# Mutational analysis of a nanobody against a RelE/ParE family toxin

Target, a type II toxin-antitoxin system RelE/ParE family toxin from Bacillota: MKSKSSKDARIQYNQILFYIDLLAKNGTNLPVNITKHLEEDIWELRPGNNRVFYFYYDESQYVLLHHFRKKSQKTPNREIARAKAERDDYIRQKEAEQ

Starting nanobody (VHH): EVQLQASGGGLVQAGGSLRLSCAASGSISSRYIMAWYRQSPGKERELVAKSYGDITDYADSVKGRFTISNDAAKNTVDLQMNSLKPEDTAVYYCNALYIGPRLTVPPNGDVWGQGTQVTVSS

A model of the two together, with the target as the first chain:
Amino acid sequence: MKSKSSKDARIQYNQILFYIDLLAKNGTNLPVNITKHLEEDIWELRPGNNRVFYFYYDESQYVLLHHFRKKSQKTPNREIARAKAERDDYIRQKEAEQ
Amino acid sequence: EVQLQASGGGLVQAGGSLRLSCAASGSISSRYIMAWYRQSPGKERELVAKSYGDITDYADSVKGRFTISNDAAKNTVDLQMNSLKPEDTAVYYCNALYIGPRLTVPPNGDVWGQGTQVTVSS
């Protein structure tokens, strides 16, 4: 399968940025087709065919973890496990910076 | 704690041009999504243009006529508006959203300037 063109990658990136902007302006009070809770404190943004994992840190900020392109209806457990590891790493780094 | 000051609005005839400028009190880096919004009387505020790094995006109604650009020397984000139409009449607002390392969105990362009026006469 060919790589996506630079125009398609730009469109996907703009969709992700648009949804990040919506999250920043509205918090998690958005329709489920925009954002959805998954497990623990892990959430996903749903820009088009992409999924962006995030969590709300220290009652103060949204931290985006990673994104992937959806290939099936269900979010793979591997991706959720990766997001949890990234959250834990973020928290560890913030505590060490104090 | 970036503060934004929008300027450059005014009255212009249809077909004319204006350049809006959004000055920031702190350094604007590639970590900011910079945007211009507008609000016409009786309508909701709508996105006009946004910029993140070297990526730009525009509302369909302004594509080909408006250009968003950063001026690092002046620490501004500008909106060049060409071929203006009466329907472009609105209050224009600049907005900055800070995206921190690892794509964090902190509190006070979403900042708005005061509006500047653009009026396009036919």
């Amino acid at each position: 399968m060919k790589s996506k063109s630079s125009k398609d990658a730009r469109i996907q990136y703009n969709q992700i940025l648009f949804y990040i902007d919506l999250l920043a302006k509205n918090g998690t009070n958005l329709p489920v087709n925009i954002t959805k809770h998954l497990e623990e404190d892990i959430w996903e943004l749903r820009p088009g065919n992409n999924r962006v994992f995030y969590f709300y840190y220290d009652e103060s900020q949204y931290v985006l973890l990673h994104h992937f392109r959806k290939k099936s209806q269900k979010t793979p457990n591997r991706e959720i496990a990766r997001a949890k590891a990234e959250r834990d790493d973020y928290i560890r780094q913030k505590e060490a910076e104090q | 704690e970036v503060q934004l000051q929008a300027s450059g609005g005014g009255l212009v005839q249809a077909g004319g041009s204006l350049r809006l400028s959004c000055a920031a009190s702190g350094s604007i880096s590639s970590r900011y999504i910079m945007a211009w919004y507008r609000q016409s009387p009786g309508k909701e505020r709508e996105l006009v243009a946004k910029s993140y790094g070297d990526i730009t995006d525009y509302a369909d109604s302004v594509k080909g006529r408006f250009t968003i650009s950063n001026d690092a020397a002046k620490n501004t984000v500008d909106l060049q508006m060409n071929s203006l139409k009466p329907e472009d009449t609105a209050v224009y607002y600049c907005n900055a959203l800070y995206i921190g390392p690892r794509l964090t969105v902190p509190p006070n990362g979403d900042v708005w300037g005061q509006g500047t009026q653009v009026t396009v006469s036919s």

The site comprised a helical face of the target (R10, Y13, N14, L17, F18, I20, D21, A24 and K25), strand residues Y56 and S60 to L64, and the helical residues Y90 and Q93. Numbering is sequential along each chain and follows no antibody scheme.

In the starting model, binder I33, Y52 and I55 lay along the target helix between R10 and L17. Binder L97 rested against target D21 and A24, and framework Y37 hydrogen-bonded to that aspartate. Target K25 met binder Y37, N95, D110 and W112. CDR3 also ran beside the target strand, where binder V105 made a backbone hydrogen bond with target Y62.

All structures were predicted, and every effect on binding reflects a model's assessment of the interface, not a measurement. Each mutant was compared with the template, the best design up to that point.

## 1. T56I/N95Q/I99V

T56I/N95Q/I99V was predicted to bind worse than the starting nanobody. In the template, CDR2 residue T56 had no persistent contact, while in CDR3, N95 hydrogen-bonded to target K25 and I99 grazed target I20. The mutant could not be placed reliably. The longer glutamine may have misaligned the bond to the lysine, but the mutations were not separated.

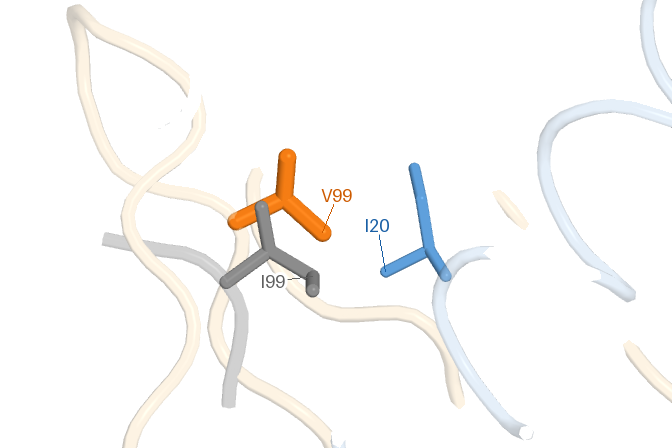
Binder mutation I99V near target I20, with the old side chain in gray, the new one in orange and target residues in blue. The close-ups each come from a single predicted structure, whose polar contacts are dashed; only those that persist from model to model count as bonds in the text.

## 2. I55M

The modelled interface improved with I55M in CDR2. Isoleucine had touched target R10 and N14, whereas methionine kept only N14. Binder Y52 shifted from target Y13 toward N14 and F18, and binder I33 gained contact with target D21. The flexible, unbranched side chain may have let its neighbours settle differently on the helix. This mutant became the template.

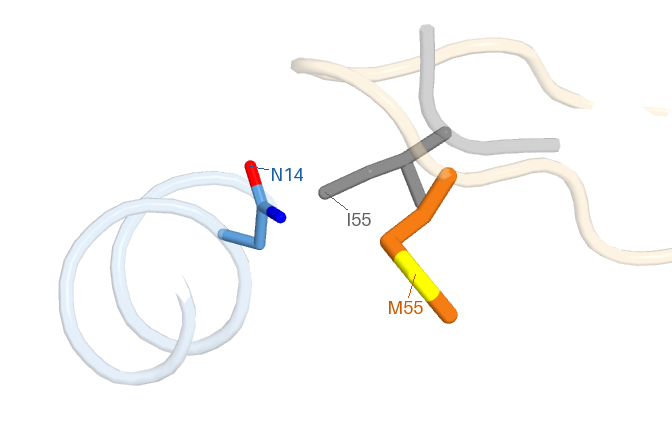
I55M beside target N14, with the old binder superposed on the new pose.

## 3. D57E/L97T/R102V

D57E/L97T/R102V came out far behind in the prediction and gave no dependable pose. Binder D57 had only brushed target F18, and binder R102 had been peripheral to target L64, Y90 and Q93. Binder L97, however, had sat directly against target D21 and A24. Replacing it with a shorter, polar threonine was a plausible cause, although the other mutations could have contributed.

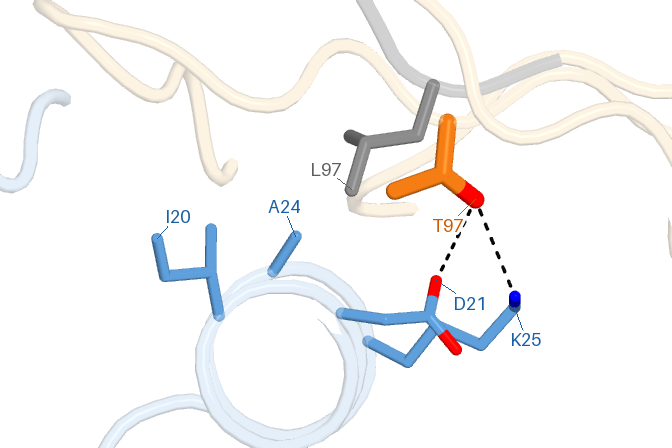
L97T with target I20, D21, A24 and K25.

## 4. P106Y

P106Y in CDR3 was predicted to strengthen binding. Proline had made only glancing contact with target S60 and Q61, whereas tyrosine lay against Q61, probably helped by its broad ring. Binder T104 also reached that glutamine, and binder Y52 and L103 gained target Y13. Binder Y52 left target N14 and F18, and binder D54 lost a hydrogen bond to target N14. The mutation was carried forward.

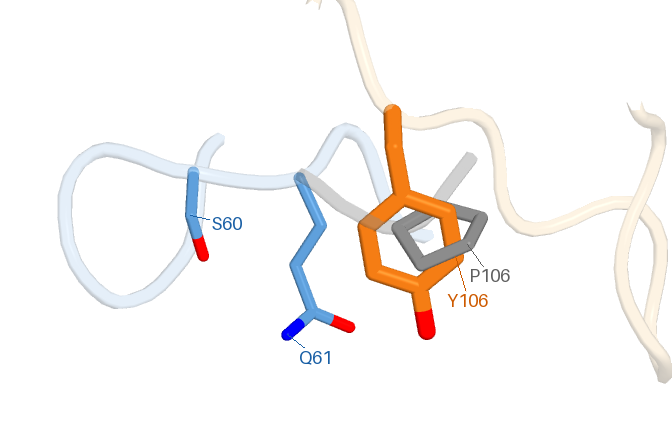
P106Y beside target S60 and Q61.

## 5. L97W

The modelled interface deteriorated sharply with L97W, and the complex could not be modelled with confidence. The CDR3 leucine had fitted against target D21 and A24. This stretch of helix probably left too little room for an indole ring.

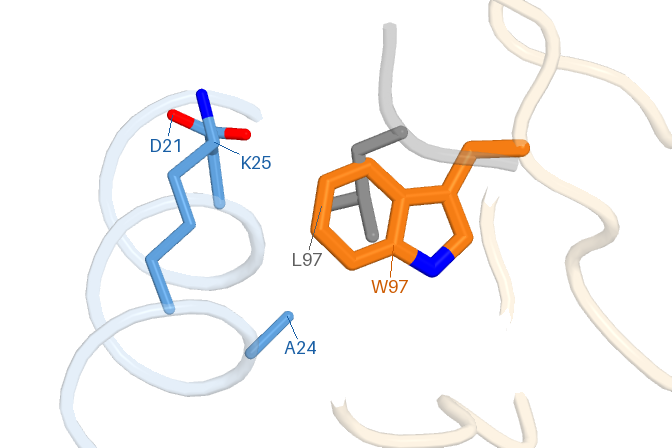
L97W with target D21, A24 and K25.

## 6. L103I

L103I in CDR3 was predicted to bind worse. Leucine had spanned target Y13 in the helix and L64 in the strand. Isoleucine kept L64 and added a backbone hydrogen bond to it, while binder T104 gained target V63. However, position 103 lost target Y13 and binder I99 lost target I20. On this template, the closer strand pairing apparently did not repay the lost helix contacts.

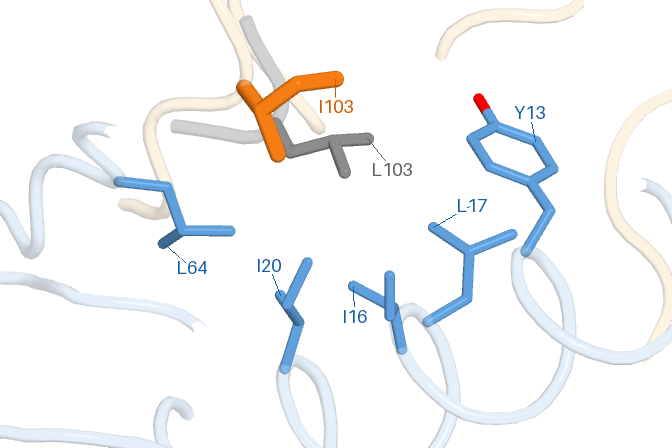
L103I among target Y13, I16, L17, I20 and L64.

## 7. I33L

With I33L in CDR1, the modelled interaction got stronger. Isoleucine had contacted target L17 and D21, and leucine retained only D21. Moving the branch point away from the backbone may have eased the fit, but the contacts did not explain the gain. L33 was kept in the template.

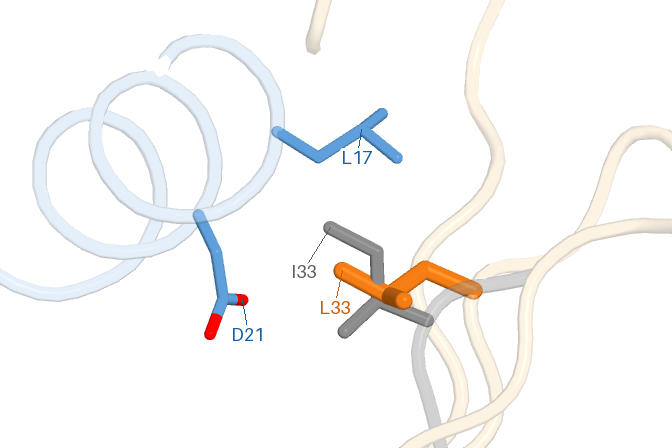
I33L beside target L17 and D21.

## 8. Y52F

Y52F in CDR2 left predicted binding essentially unchanged. Phenylalanine lay against target Y13 and L17 just as tyrosine had, suggesting that the hydroxyl added little on this largely hydrophobic patch. The template retained tyrosine.

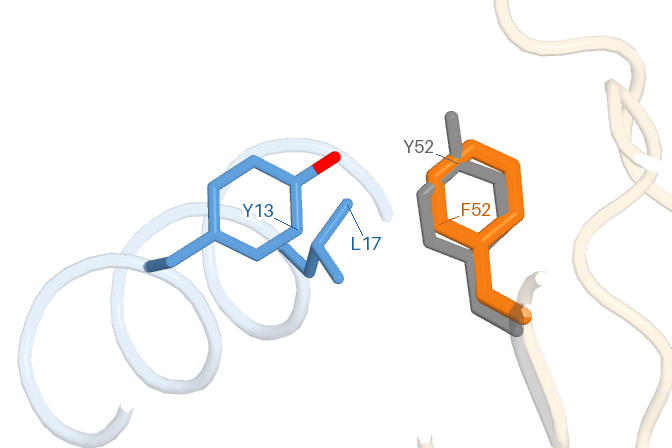
Y52F against target Y13 and L17.

## 9. Y52L/L103W/V105T

Y52L/L103W/V105T was predicted to weaken binding greatly. Binder L52 still touched target Y13 and L17, and binder T105 kept valine's contacts with target I20, A24 and Y62. Binder W103 added target I16 and L17 to leucine's Y13, I20 and L64.

Despite further gains around CDR3, binder Y37, M55 and L97 lost contact with target K25, N14 and D21, respectively. The bulky tryptophan may have displaced the binder, or threonine's hydroxyl may have suited its nonpolar surroundings poorly. No single mutation could be blamed.

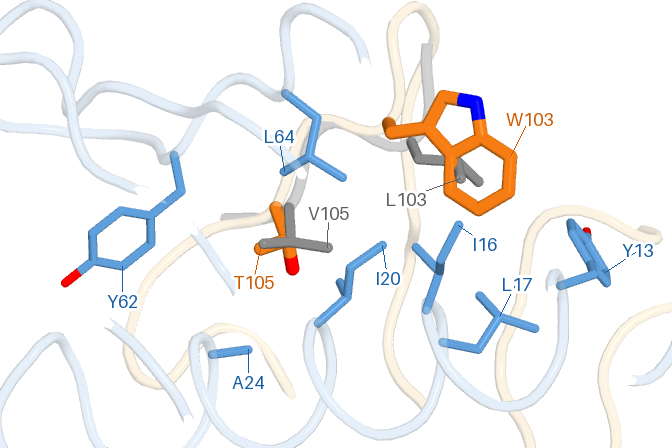
L103W and V105T with target Y13, I16, L17, I20, A24, Y62 and L64.

## 10. Y52P/T104L/V105W

The prediction put Y52P/T104L/V105W far behind the template, with no credible binding mode. Binder Y52 had covered target Y13 and L17, T104 had touched target Q61, and V105 had nestled among target I20, A24 and Y62. Proline could have distorted CDR2, and tryptophan could have overfilled the valine's niche and disrupted its backbone bond to target Y62. These possibilities remained unresolved.

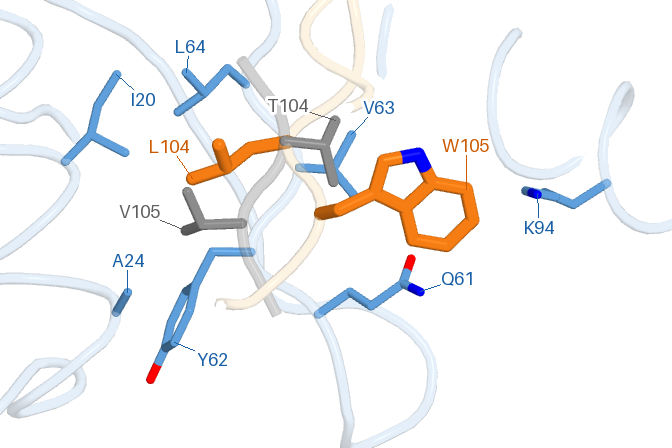
V105W and T104L with target I20, A24, Q61, Y62, V63, L64 and K94.

## 11. L103G

The modelled interaction got weaker with L103G. Leucine had contacted target Y13, I20 and L64, whereas glycine merely skimmed target Y62 and L64. Binder N108 gained a backbone hydrogen bond with target A24, but binder Y37 lost target K25. On this template, the lost hydrophobic contact and added loop flexibility seemed to outweigh the gains.

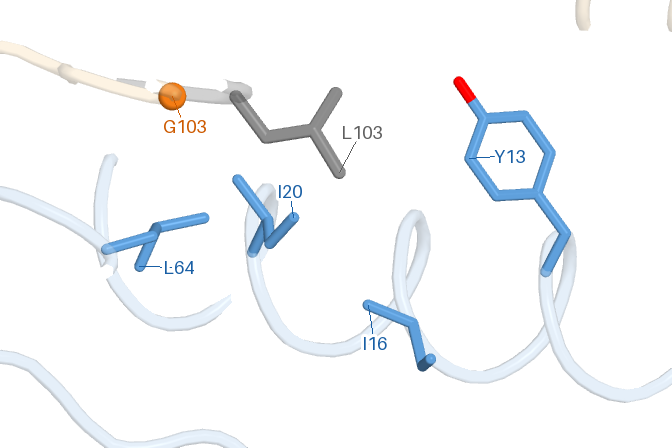
L103G with target Y13, I16, I20 and L64.

## 12. P107A

P107A in CDR3 made no appreciable difference to the prediction and was not adopted at this stage. Alanine kept proline's contact with target Y62 and, having the amide hydrogen that proline lacks, was well suited to the new backbone hydrogen bond with target S60. Binder N108 also formed a backbone bond with target A24. These gains may have been offset as binder Y37 lost target K25 and binder V105 lost target I20.

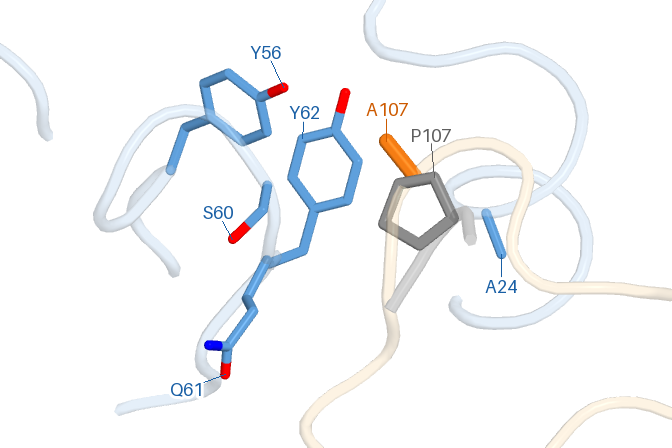
P107A with target A24, Y56, S60, Q61 and Y62.

## 13. K50H/P107A/N108G

K50H/P107A/N108G came out ahead in the prediction and became the template. In CDR2, lysine had been marginal to target N14, L17 and F18, whereas histidine hydrogen-bonded to N14. The binder T56 backbone also bonded to that asparagine, replacing a contact from binder M55, and framework L47 reached target F18.

In CDR3, A107 and G108 made backbone hydrogen bonds with target S60 and A24, respectively. Both bonds had appeared with P107A alone without a net benefit, so the improvement probably required K50H, N108G or both.

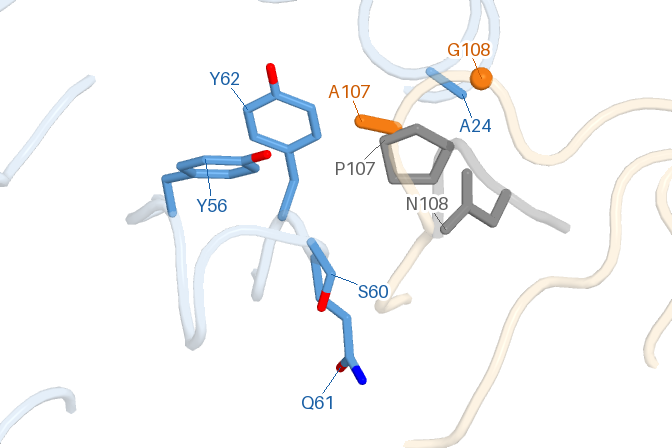
P107A and N108G with target A24, Y56, S60, Q61 and Y62.

## 14. Y52F/Y106W

Y52F/Y106W was predicted to bind about as well as the template, which was retained. Binder F52 preserved the contacts with target Y13 and L17. Binder W106 covered target S60 and Q61 but lacked tyrosine's hydrogen bond to Q61. An aromatic surface therefore appeared more important at position 106 than that bond.

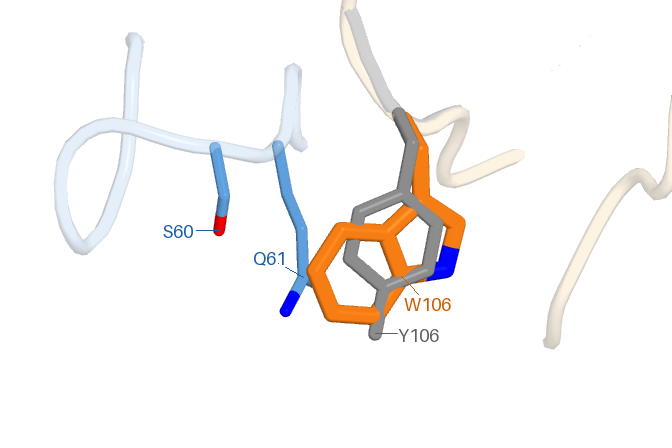
Y106W beside target S60 and Q61.

## 15. Y52F/T56K/P101S

The modelled interface held level with Y52F/T56K/P101S, and the template stayed in place. Binder F52 again matched tyrosine's contacts. Binder position 56 bonded to target N14 through its backbone, which probably explained why lysine could stand in for threonine. Neither proline nor serine at CDR3 position 101 engaged the target consistently.

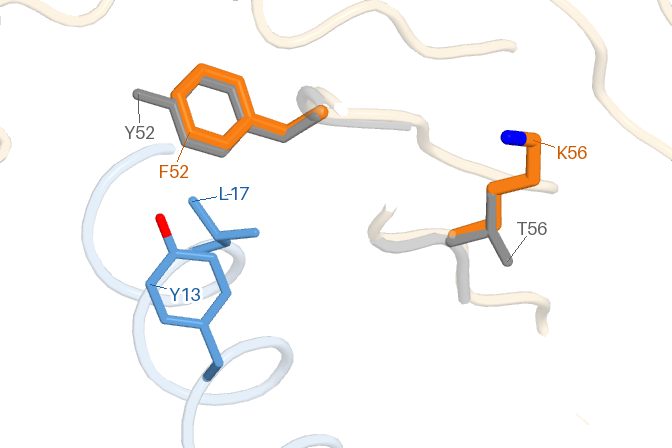
Y52F and T56K with target Y13 and L17.

## 16. L97Y

L97Y was predicted to bind much worse. Leucine's contacts with target D21 and A24 gave way to a complex with no well-defined arrangement. Together with L97W, this suggested that the space beside the helix suited a medium-sized aliphatic side chain and could not accommodate a large aromatic one.

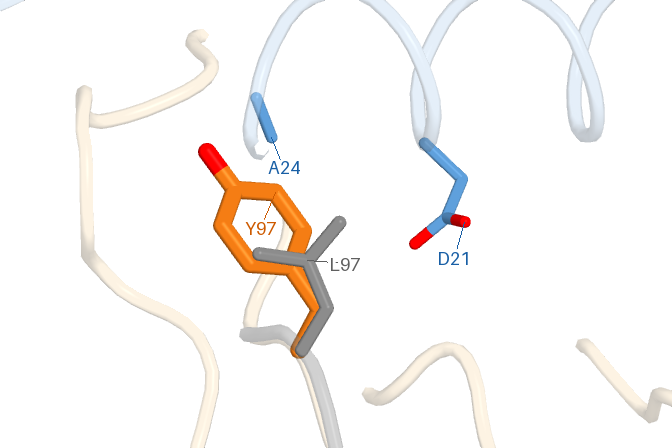
L97Y beside target D21 and A24.

## 17. Y52F/L103G

Y52F/L103G came out roughly even in the prediction and was not carried forward. Binder F52 kept target Y13 and L17, while G103 exchanged leucine's contacts with target I20 and L64 for a faint approach to Y62 and L64. Glycine had been unfavorable in mutant 11, but the template's leucine no longer reached target Y13. It may have mattered less once the backbone bonds at binder 107 and 108 supported the loop, although a role for Y52F was not excluded.

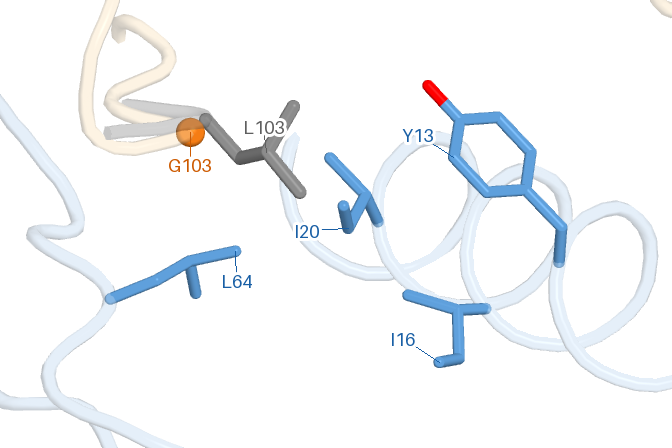
L103G with target Y13, I16, I20 and L64.

## 18. L103S/T104Q

The modelled interface improved with L103S/T104Q in CDR3, and both mutations were kept. Serine gave up leucine's contact with target I20, but stayed against target L64 and formed a backbone hydrogen bond with it. Glutamine retained threonine's contact with target V63, and binder H50 settled closer to target N14. Fuller pairing with the strand may have helped. However, the same backbone bond had not rescued L103I on an earlier template, and neither new mutation was tested alone.

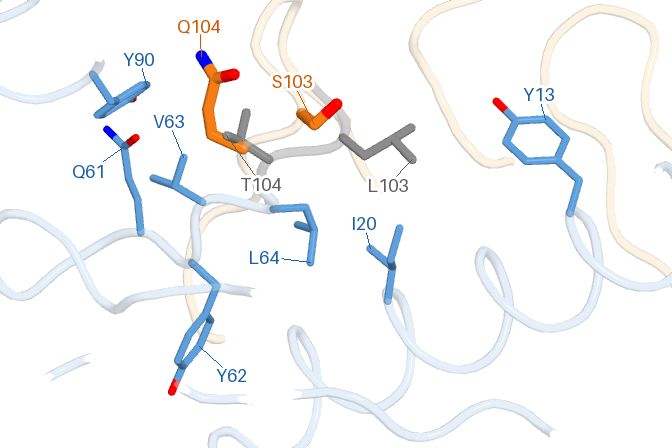
L103S and T104Q with target Y13, I20, Q61, Y62, V63, L64 and Y90.

## Final design and requirements of the site

Mutant 18 was the best design overall. It carried I33L/K50H/I55M/L103S/T104Q/P106Y/P107A/N108G, had a confidently modelled interface and was predicted to bind far better than the starting nanobody.

Final sequence: EVQLQASGGGLVQAGGSLRLSCAASGSISSRYLMAWYRQSPGKERELVAHSYGDMTDYADSVKGRFTISNDAAKNTVDLQMNSLKPEDTAVYYCNALYIGPRSQVYAGGDVWGQGTQVTVSS

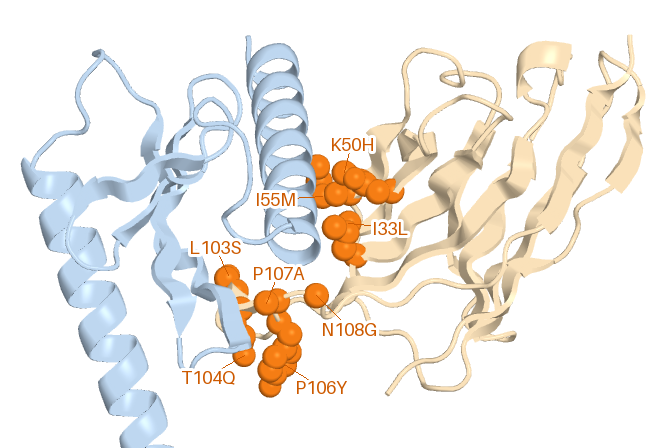
The final complex, with the target in pale blue, the binder in pale orange and side chains that differ from the start as orange spheres.

The predictions favored a binder that paired CDR3 with the target strand while covering the adjacent helix. Binder residues 103, 105 and 107 made backbone hydrogen bonds with target L64, Y62 and S60, and binder G108 made one with target A24. The preferred loop had valine at 105 against target I20 and A24, and an aromatic residue at 106 over target S60 and Q61. Small residues at 103, 107 and 108 were favorable only in combination with other mutations.

Along the helix, the models favored leucine at binder 97 against target A24, leucine at 33 against target D21 and methionine at 55 near target R10. Tyrosine or phenylalanine served equally at binder 52 over target L17. Binder H50 and the T56 backbone supplied hydrogen bonds to target N14. Binder Y37, N95, D110 and W112 remained around target D21 and K25, providing hydrogen bonds, a salt bridge and aromatic contact.

The clearest changes to avoid, according to the predictions, were large aromatic residues at binder 97. Combinations that put threonine at 97, tryptophan at 103, threonine or tryptophan at 105, leucine or proline at 52, or glutamine at 95 were also disfavored, although their individual effects remained uncertain.